The target was a STAS domain-containing protein from Streptomyces.

Target sequence: MTTSTSPGQQLPLAISADDERVIVTFHGVLYSSMALALEEQLQDPRLSGSREWLFDMGAVERIDLVCAYALLRVAGAAAAPSVRVTHANRRVERTLHHAGLHAVATFDA

Starting minibinder sequence: MSKKKKKEYKKLKKKLKKLLEKQGKEMAKEMPKYLKNPSRAERARILKKFSPIFDILNKLSDLEEEFEEEQ

Modelled complex:
């Protein structure tokens, strides 16, 4: 259980990077109230320093539309990295498509 | 799926139509601003302004998923 909601809010995600790509692993439910904090946490230099981003949604039950817009904003603002979304369930993929994320990201089949 | 959930879906679609009649043109102008690089305060303002529409869209998406699961 996270007990912290201090500056830099604990969000249901983890960022890891290697030489070739950054992986952002999400889990649980991404609520509308998280959207601005999500944008800010994804300003992490590991993302801006990488040409390849992977959004792993395998542990995500649901994402609110505003969080999907936050991902679109972050992915669309960068200097055109290769963005992939993996393991999104049907509900999550529906919301991400509704927000238009497929315009900047490839979804795994 | 219940008759109650179909009725809720129709009610939400009607409410969405009314909100889009009031705010749709303005939302079409403001959401591109959100997607660019505005200040945090401006992003928060835009998201709050259209939150009733976003809330209805989330609920409709959930109901549509439930309807598809029943096929």
């Amino acid at each position: 259980m996270t007990t912290s909601t201090s500056p830099g809010q604990q969000l249901p995600l983890a960022i890891s990077a290697d030489d070739e790509r950054v992986i952002v692993t999400f889990h649980g439910v991404l609520y509308s109230s998280m959207a601005l904090a999500l944008e800010e946490q994804l300003q992490d230099p590991r993302l801006s320093g990488s040409r390849e981003w992977l959004f792993d949604m395998g542990a995500v039950e649901r994402i609110d539309l505003v969080c999907a817009y936050a991902l679109l904003r972050v992915a669309g603002a960068a200097a055109a990295p290769s963005v992939r979304v993996t393991h999104a369930n049907r509900r999550v993929e529906r919301t991400l498509h509704h927000a238009g994320l497929h315009a900047v990201a490839t979804f795994d089949a | 799926m219940s008759k109650k959930k179909k009725k809720e879906y129709k009610k939400l679609k009607k409410k969405l139509k009314k909100l889009l009649e009031k705010q749709g043109k303005e939302m079409a102008k403001e959401m591109p601003k959100y997607l660019k690089n505005p200040s945090r305060a401006e992003r928060a303002r835009i998201l709050k302004k259209f939150s009733p529409i976003f809330d209805i869209l989330n609920k409709l998406s959930d109901l549509e998923e439930e309807f598809e699961e029943e096929q």

Every structure and binding effect described here was predicted by computation, not measured.

The first candidate carried E64K, in the binder's second helix, where Glu64 formed a salt bridge with the target's Arg94. Predicted affinity declined from the baseline, the best design so far, which at this point was the starting sequence. Lys64 barely reached Arg94. A positive side chain cannot form a salt bridge with arginine, and that loss was the likely cost.

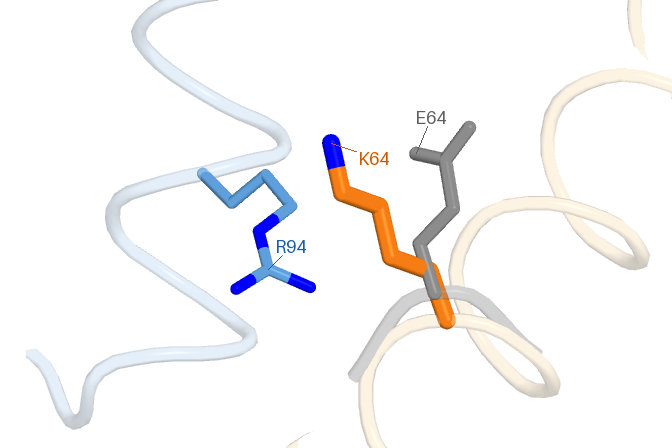
E64K beside the target's Arg94, with the old side chain in gray, the new one in orange and the target in blue. Dashes in these pictures mark polar contacts in a single prediction; the text goes by what most predictions agree on, which may be fewer bonds.

E64D kept the negative charge that paired with the target's Arg94 and shortened the side chain by one carbon. In the modelled complex, this variant bound less favorably than the baseline. Asp64 only grazed Arg94, and the binder's Lys36 lost a backbone hydrogen bond to the target's Arg73. The salt bridge apparently needed reach as well as charge, and Glu64 stayed.

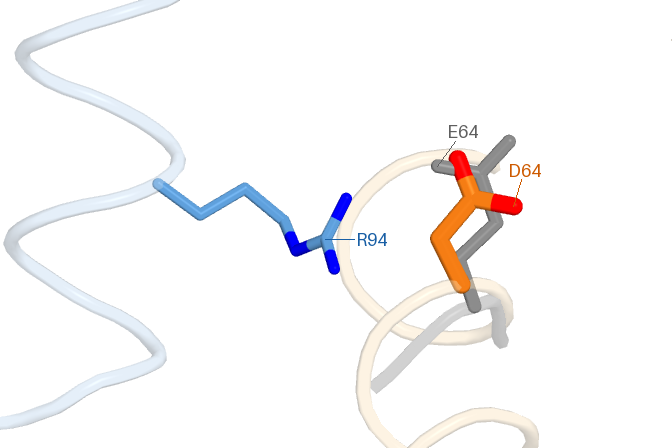
E64D beside the target's Arg94.

N58M replaced a second-helix asparagine that rested against the target's Asp64 and hydrogen-bonded to the backbone of its Leu65. The mutation lowered predicted affinity relative to the baseline. Met58 touched both residues but lacked the hydrogen bond, and contacts elsewhere were both gained and lost. Covering a polar backbone group without offering it a partner is generally costly, which may explain the result.

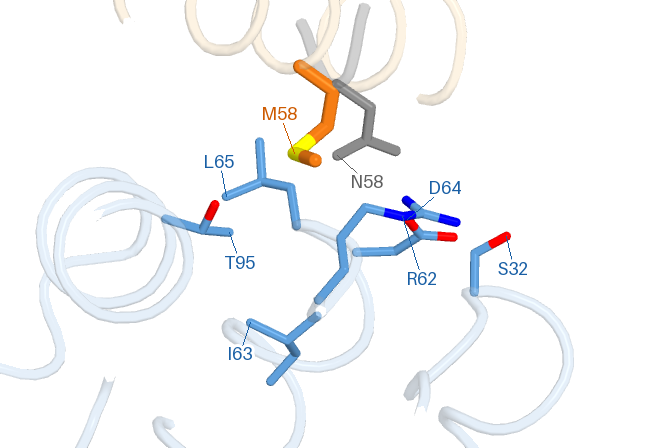
N58M among target residues including Asp64, Leu65 and Thr95.

E65V changed a second-helix glutamate that lay against the target's Arg90 and Arg91 and formed salt bridges with Arg90 and Arg94. The computed effect on binding was an improvement, and E65V entered the baseline. Val65 kept only the packing against Arg91, so the contacts alone did not explain the gain. Possibly the salt bridges had not repaid the cost of drawing glutamate partly out of water.

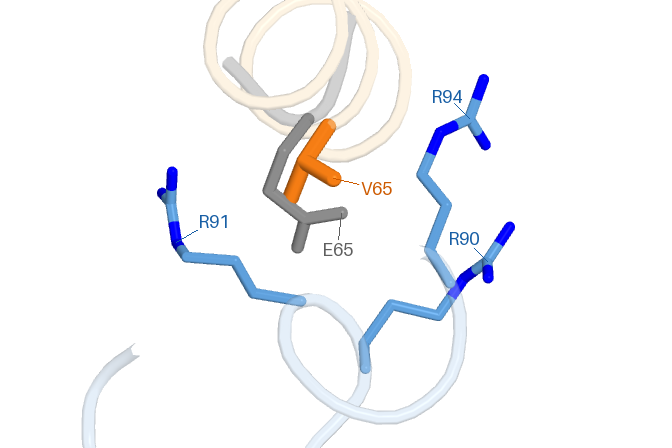
E65V with the target's Arg90, Arg91 and Arg94.

F54L altered the middle of the second helix, where Phe54 sat against the target's Val66 and Tyr69. The model predicted a much weaker interface than the baseline's. Leu54 still touched both residues and also reached the target's Leu65, so no missing partner accounted for the drop. A broad, flat ring probably fitted this hydrophobic patch better than a smaller, branched side chain.

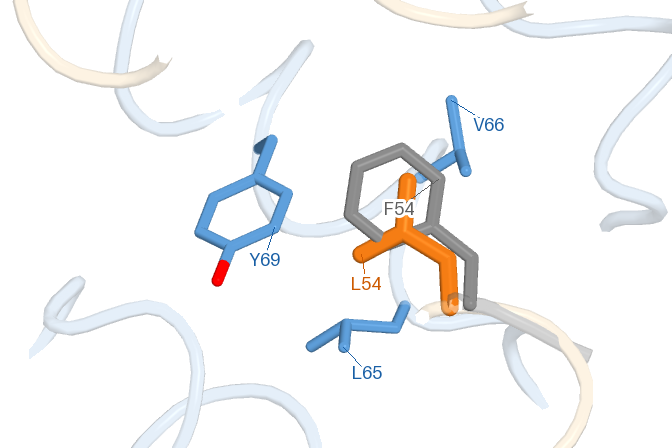
F54L with the target's Leu65, Val66 and Tyr69.

N58I returned to the asparagine that touched the target's Asp64 and bonded to its Leu65 backbone. Predicted affinity fell far below the baseline. Ile58 packed against the target's Asp64, Leu65 and Thr95, and the binder's Phe54 and Val65 gained contacts, but the hydrogen bond was gone. As with methionine, extra packing seemed a poor substitute for that bond, and isoleucine's branching near the backbone may have made the fit more awkward.

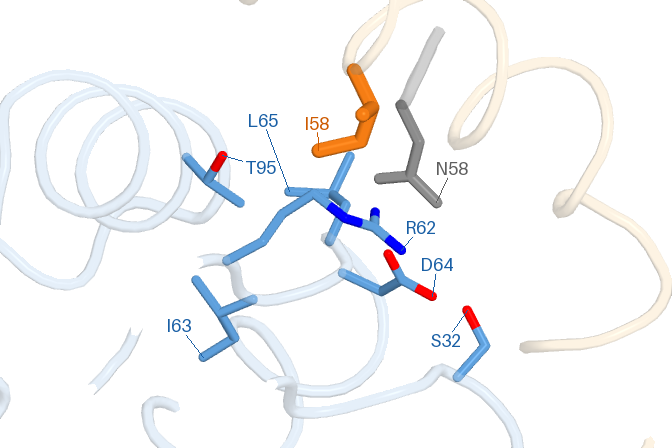
N58I among target residues including Asp64, Leu65 and Thr95.

N37S lay in the loop between the binder's helices, where Asn37 made a backbone hydrogen bond to the target's Arg73. This candidate was modelled to bind more favorably than the baseline, and N37S was carried forward alongside E65V. Ser37 made the same bond, leaving no obvious explanation in the contacts. The smaller side chain may simply have suited the turn.

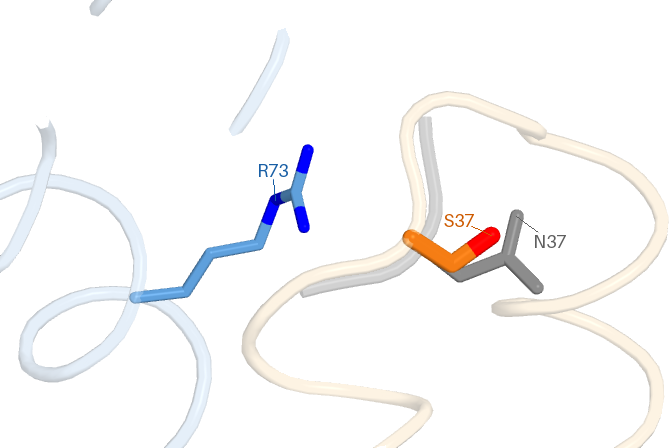
N37S beside the target's Arg73.

Y34A changed a first-helix tyrosine that nestled against the target's Glu39, Tyr69 and Arg73, hydrogen-bonding to Glu39 and, through its backbone, to Arg73. Against the baseline, the mutation sharply lowered predicted affinity. Ala34 retained only the backbone bond. A methyl group offers neither a ring's surface nor a hydroxyl, and losing these probably caused the drop, although this candidate could not separate their contributions.

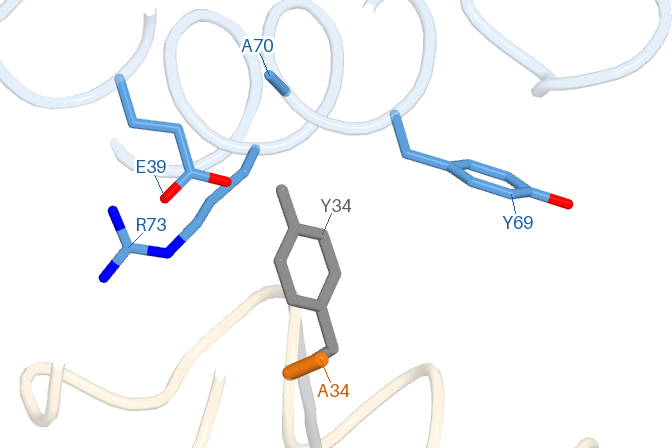
Y34A with the target's Glu39, Tyr69, Ala70 and Arg73.

S61F replaced a second-helix serine that only brushed the target's Arg94 and Thr95. Judged against the baseline, the predicted effect was an improvement, so S61F joined N37S and E65V. Phe61 packed against the target's Arg91, Arg94, Thr95 and His98. The binder's Phe54 and Val65 also picked up the target's Leu65 and Arg90, respectively. The ring likely filled space that serine had left open. Even a charged surface can accommodate an aromatic group, because arginine offers a carbon chain and a flat tip to lie against.

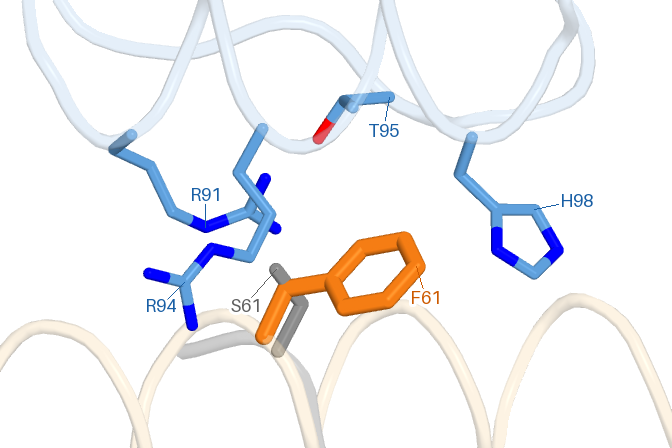
S61F with the target's Arg91, Arg94, Thr95 and His98.

E69Y sat near the binder's C-terminus, where Glu69 had only glancing contact with the target's Arg90. The model left binding about level with the baseline, and the mutation was not kept. Tyr69 scarcely met Arg90 either, suggesting that this position lay at the edge of the interface. A salt bridge between the binder's Asp62 and the target's Arg62 disappeared without evident cost.

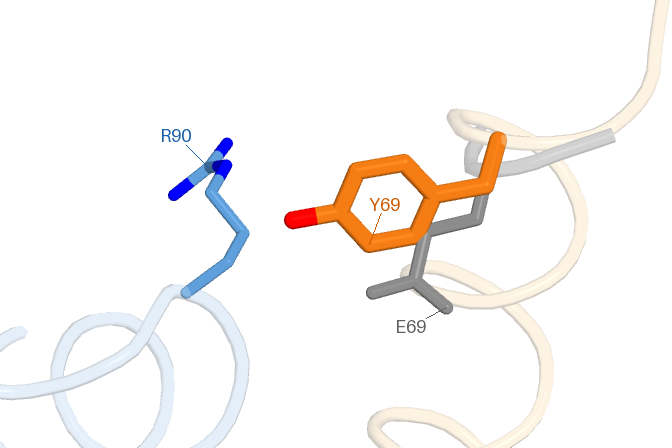
E69Y beside the target's Arg90.

V65D put an acid where Val65 rested on the target's Arg90 and Arg91. Computed affinity declined from the baseline. Asp65 kept Arg91 and formed a salt bridge with the target's Arg94, but no longer packed against Arg90. The binder's Phe54, Leu57 and Phe61 also lost contacts, though its Leu47 gained packing. Both acids had now fared worse than valine here, suggesting that nonpolar contact suited this spot better than charge pairing.

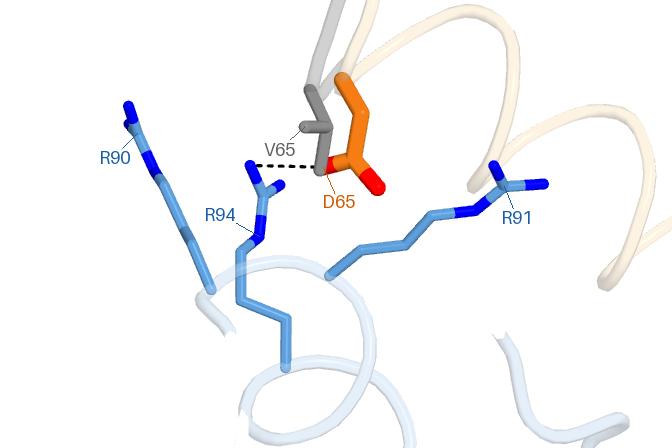
V65D with the target's Arg90, Arg91 and Arg94.

L57K changed a second-helix leucine that touched the target's Leu65 and His98. In the modelled complex, the variant bound about as favorably as the baseline and was not adopted. Lys57 preserved both contacts and added a hydrogen bond to His98, while the binder's Asp62 lost its salt bridge to the target's Arg62. Lysine's long carbon chain presumably stood in for leucine.

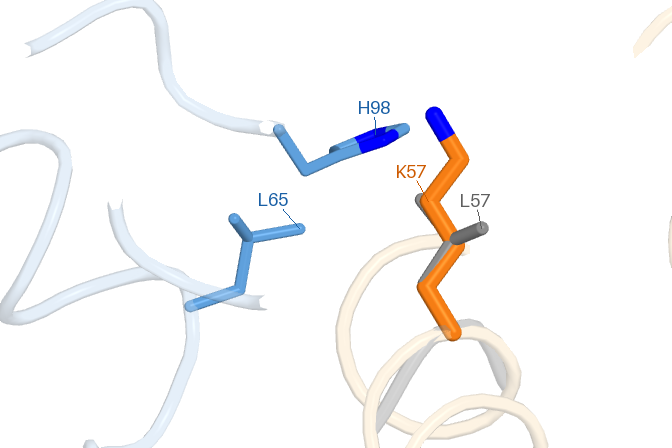
L57K with the target's Leu65 and His98.

M31W enlarged a first-helix residue, Met31, that leaned on the target's Tyr69. The mutation lowered expected affinity relative to the baseline. Trp31 still touched Tyr69, and the binder's Leu47 and Val65 gained packing, so the contacts gave no clear cause. The rigid, bulky ring may have fitted less comfortably than flexible methionine.

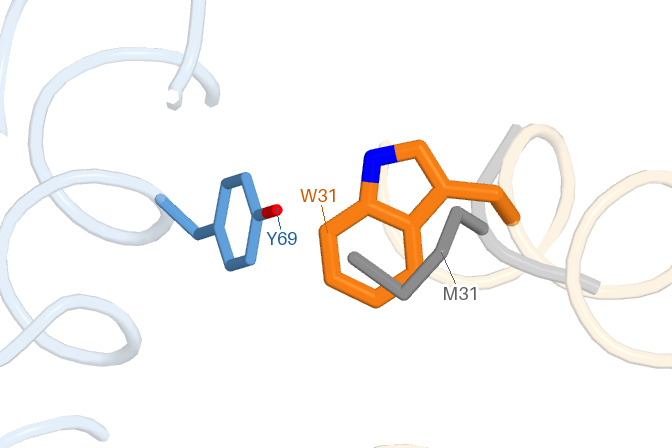
M31W beside the target's Tyr69.

R40Y came at the start of the second helix, where Arg40 lay against the target's Leu36 and Glu40 and formed a salt bridge with the latter. The predicted effect on binding was essentially neutral, and the baseline stood. Tyr40 kept only Leu36, while the binder's Leu47 and Val65 gained contact with the target's Leu36 and Arg94, respectively. The salt bridge seemed either dispensable or offset by this packing.

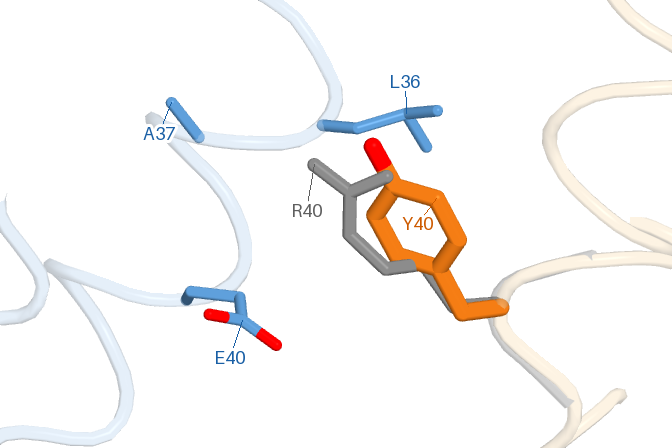
R40Y with the target's Leu36, Ala37 and Glu40.

R40L placed an aliphatic side chain where the same arginine met the target's Leu36 and Glu40. The model predicted an interface about as strong as that of the baseline, which remained in place. Leu40 touched Leu36, as did the binder's Leu47. Together with the tyrosine result, this suggested that quite different side chains could serve if they covered Leu36.

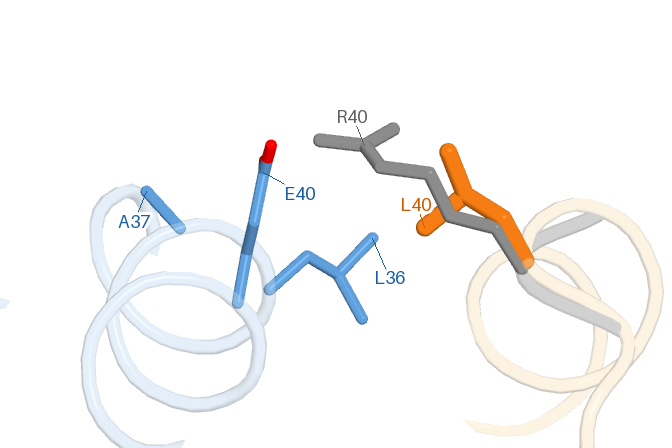
R40L with the target's Leu36, Ala37 and Glu40.

R40D reversed the charge of the arginine contacting the target's Leu36 and Glu40. Predicted affinity dropped from the baseline. Asp40 hardly reached Leu36, the salt bridge was gone, and the binder's Tyr34 lost a hydrogen bond to the backbone of the target's Ala70. Since tyrosine and leucine had managed without the salt bridge, the likelier causes were lost packing and a negative charge in the neighborhood of Glu40.

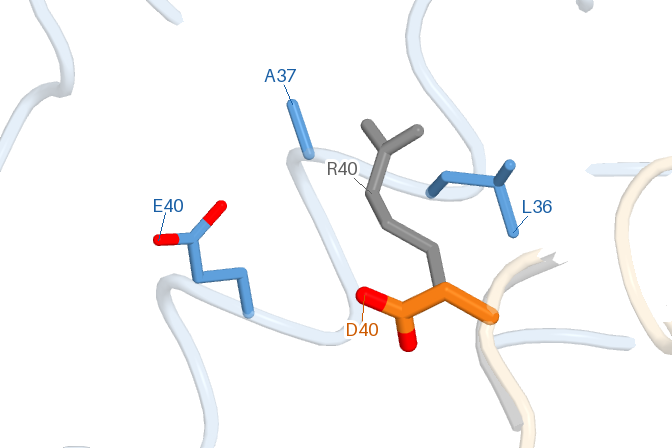
R40D with the target's Leu36, Ala37 and Glu40.

N58D swapped an amide for an acid. In the baseline, Asn58 touched the target's Asp64, bonded to its Leu65 backbone and made a backbone hydrogen bond to its Arg91. The variant was computed to bind about as favorably, and Asn58 stayed. Asp58 preserved all those contacts and packed against Leu65, despite sitting near the like-charged Asp64. Set beside methionine and isoleucine, it suggested that a small side chain able to accept the hydrogen bond mattered more than charge.

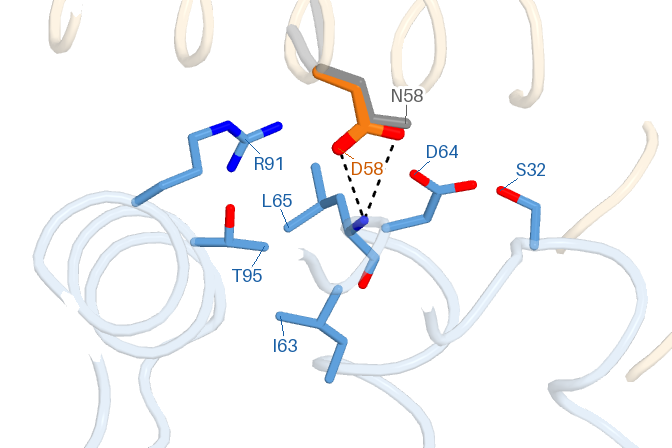
N58D among target residues including Asp64, Leu65 and Arg91.

F54Y added a hydroxyl to the ring lying on the target's Leu65, Val66 and Tyr69. The predicted effect was about neutral against the baseline, and the mutation was not carried forward. Tyr54 kept the same partners. Given the large decline with leucine, an aromatic ring appeared to be the important feature here.

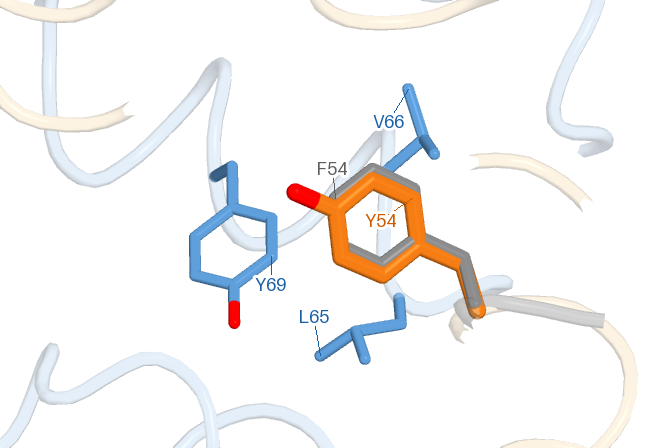
F54Y with the target's Leu65, Val66 and Tyr69.

The best design overall combined N37S, S61F and E65V. It was predicted to bind far better than the starting design, and its interface was modelled with confidence.

Final sequence: MSKKKKKEYKKLKKKLKKLLEKQGKEMAKEMPKYLKSPSRAERARILKKFSPIFDILNKLFDLEVEFEEEQ

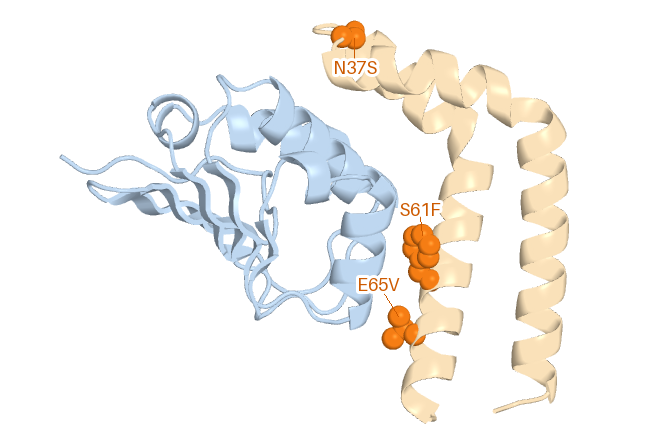
The whole final complex, with the target in pale blue, the binder in pale orange and the side chains of Ser37, Phe61 and Val65 as orange spheres.

Taken together, the predictions favored a binder anchored by aromatic side chains: tyrosine at position 34 against the target's Glu39, Tyr69 and Arg73, phenylalanine or tyrosine at 54 on its Leu65, Val66 and Tyr69, and phenylalanine at 61 along its helix from Arg91 to His98. They also favored asparagine or aspartate at binder position 58, bonded to the target's Leu65 backbone, and glutamate at 64, long enough to reach its Arg94. Valine at 65, serine at 37 and methionine at 31 were the best of the residues tried there. Binder position 40 accepted arginine, tyrosine or leucine, all of which covered the target's Leu36, while 57 tolerated lysine and 69 tolerated tyrosine.

The predictions disfavored removing the binder's rings at 34 or 54, placing a hydrophobic residue at 58, shortening or reversing the charge of the side chain at 64, and using tryptophan at 31, aspartate at 40 or either acid at 65. Although the target offered many arginines, pairing them with acids was favored only in some places, and at others a well-fitted nonpolar side chain was predicted to serve better.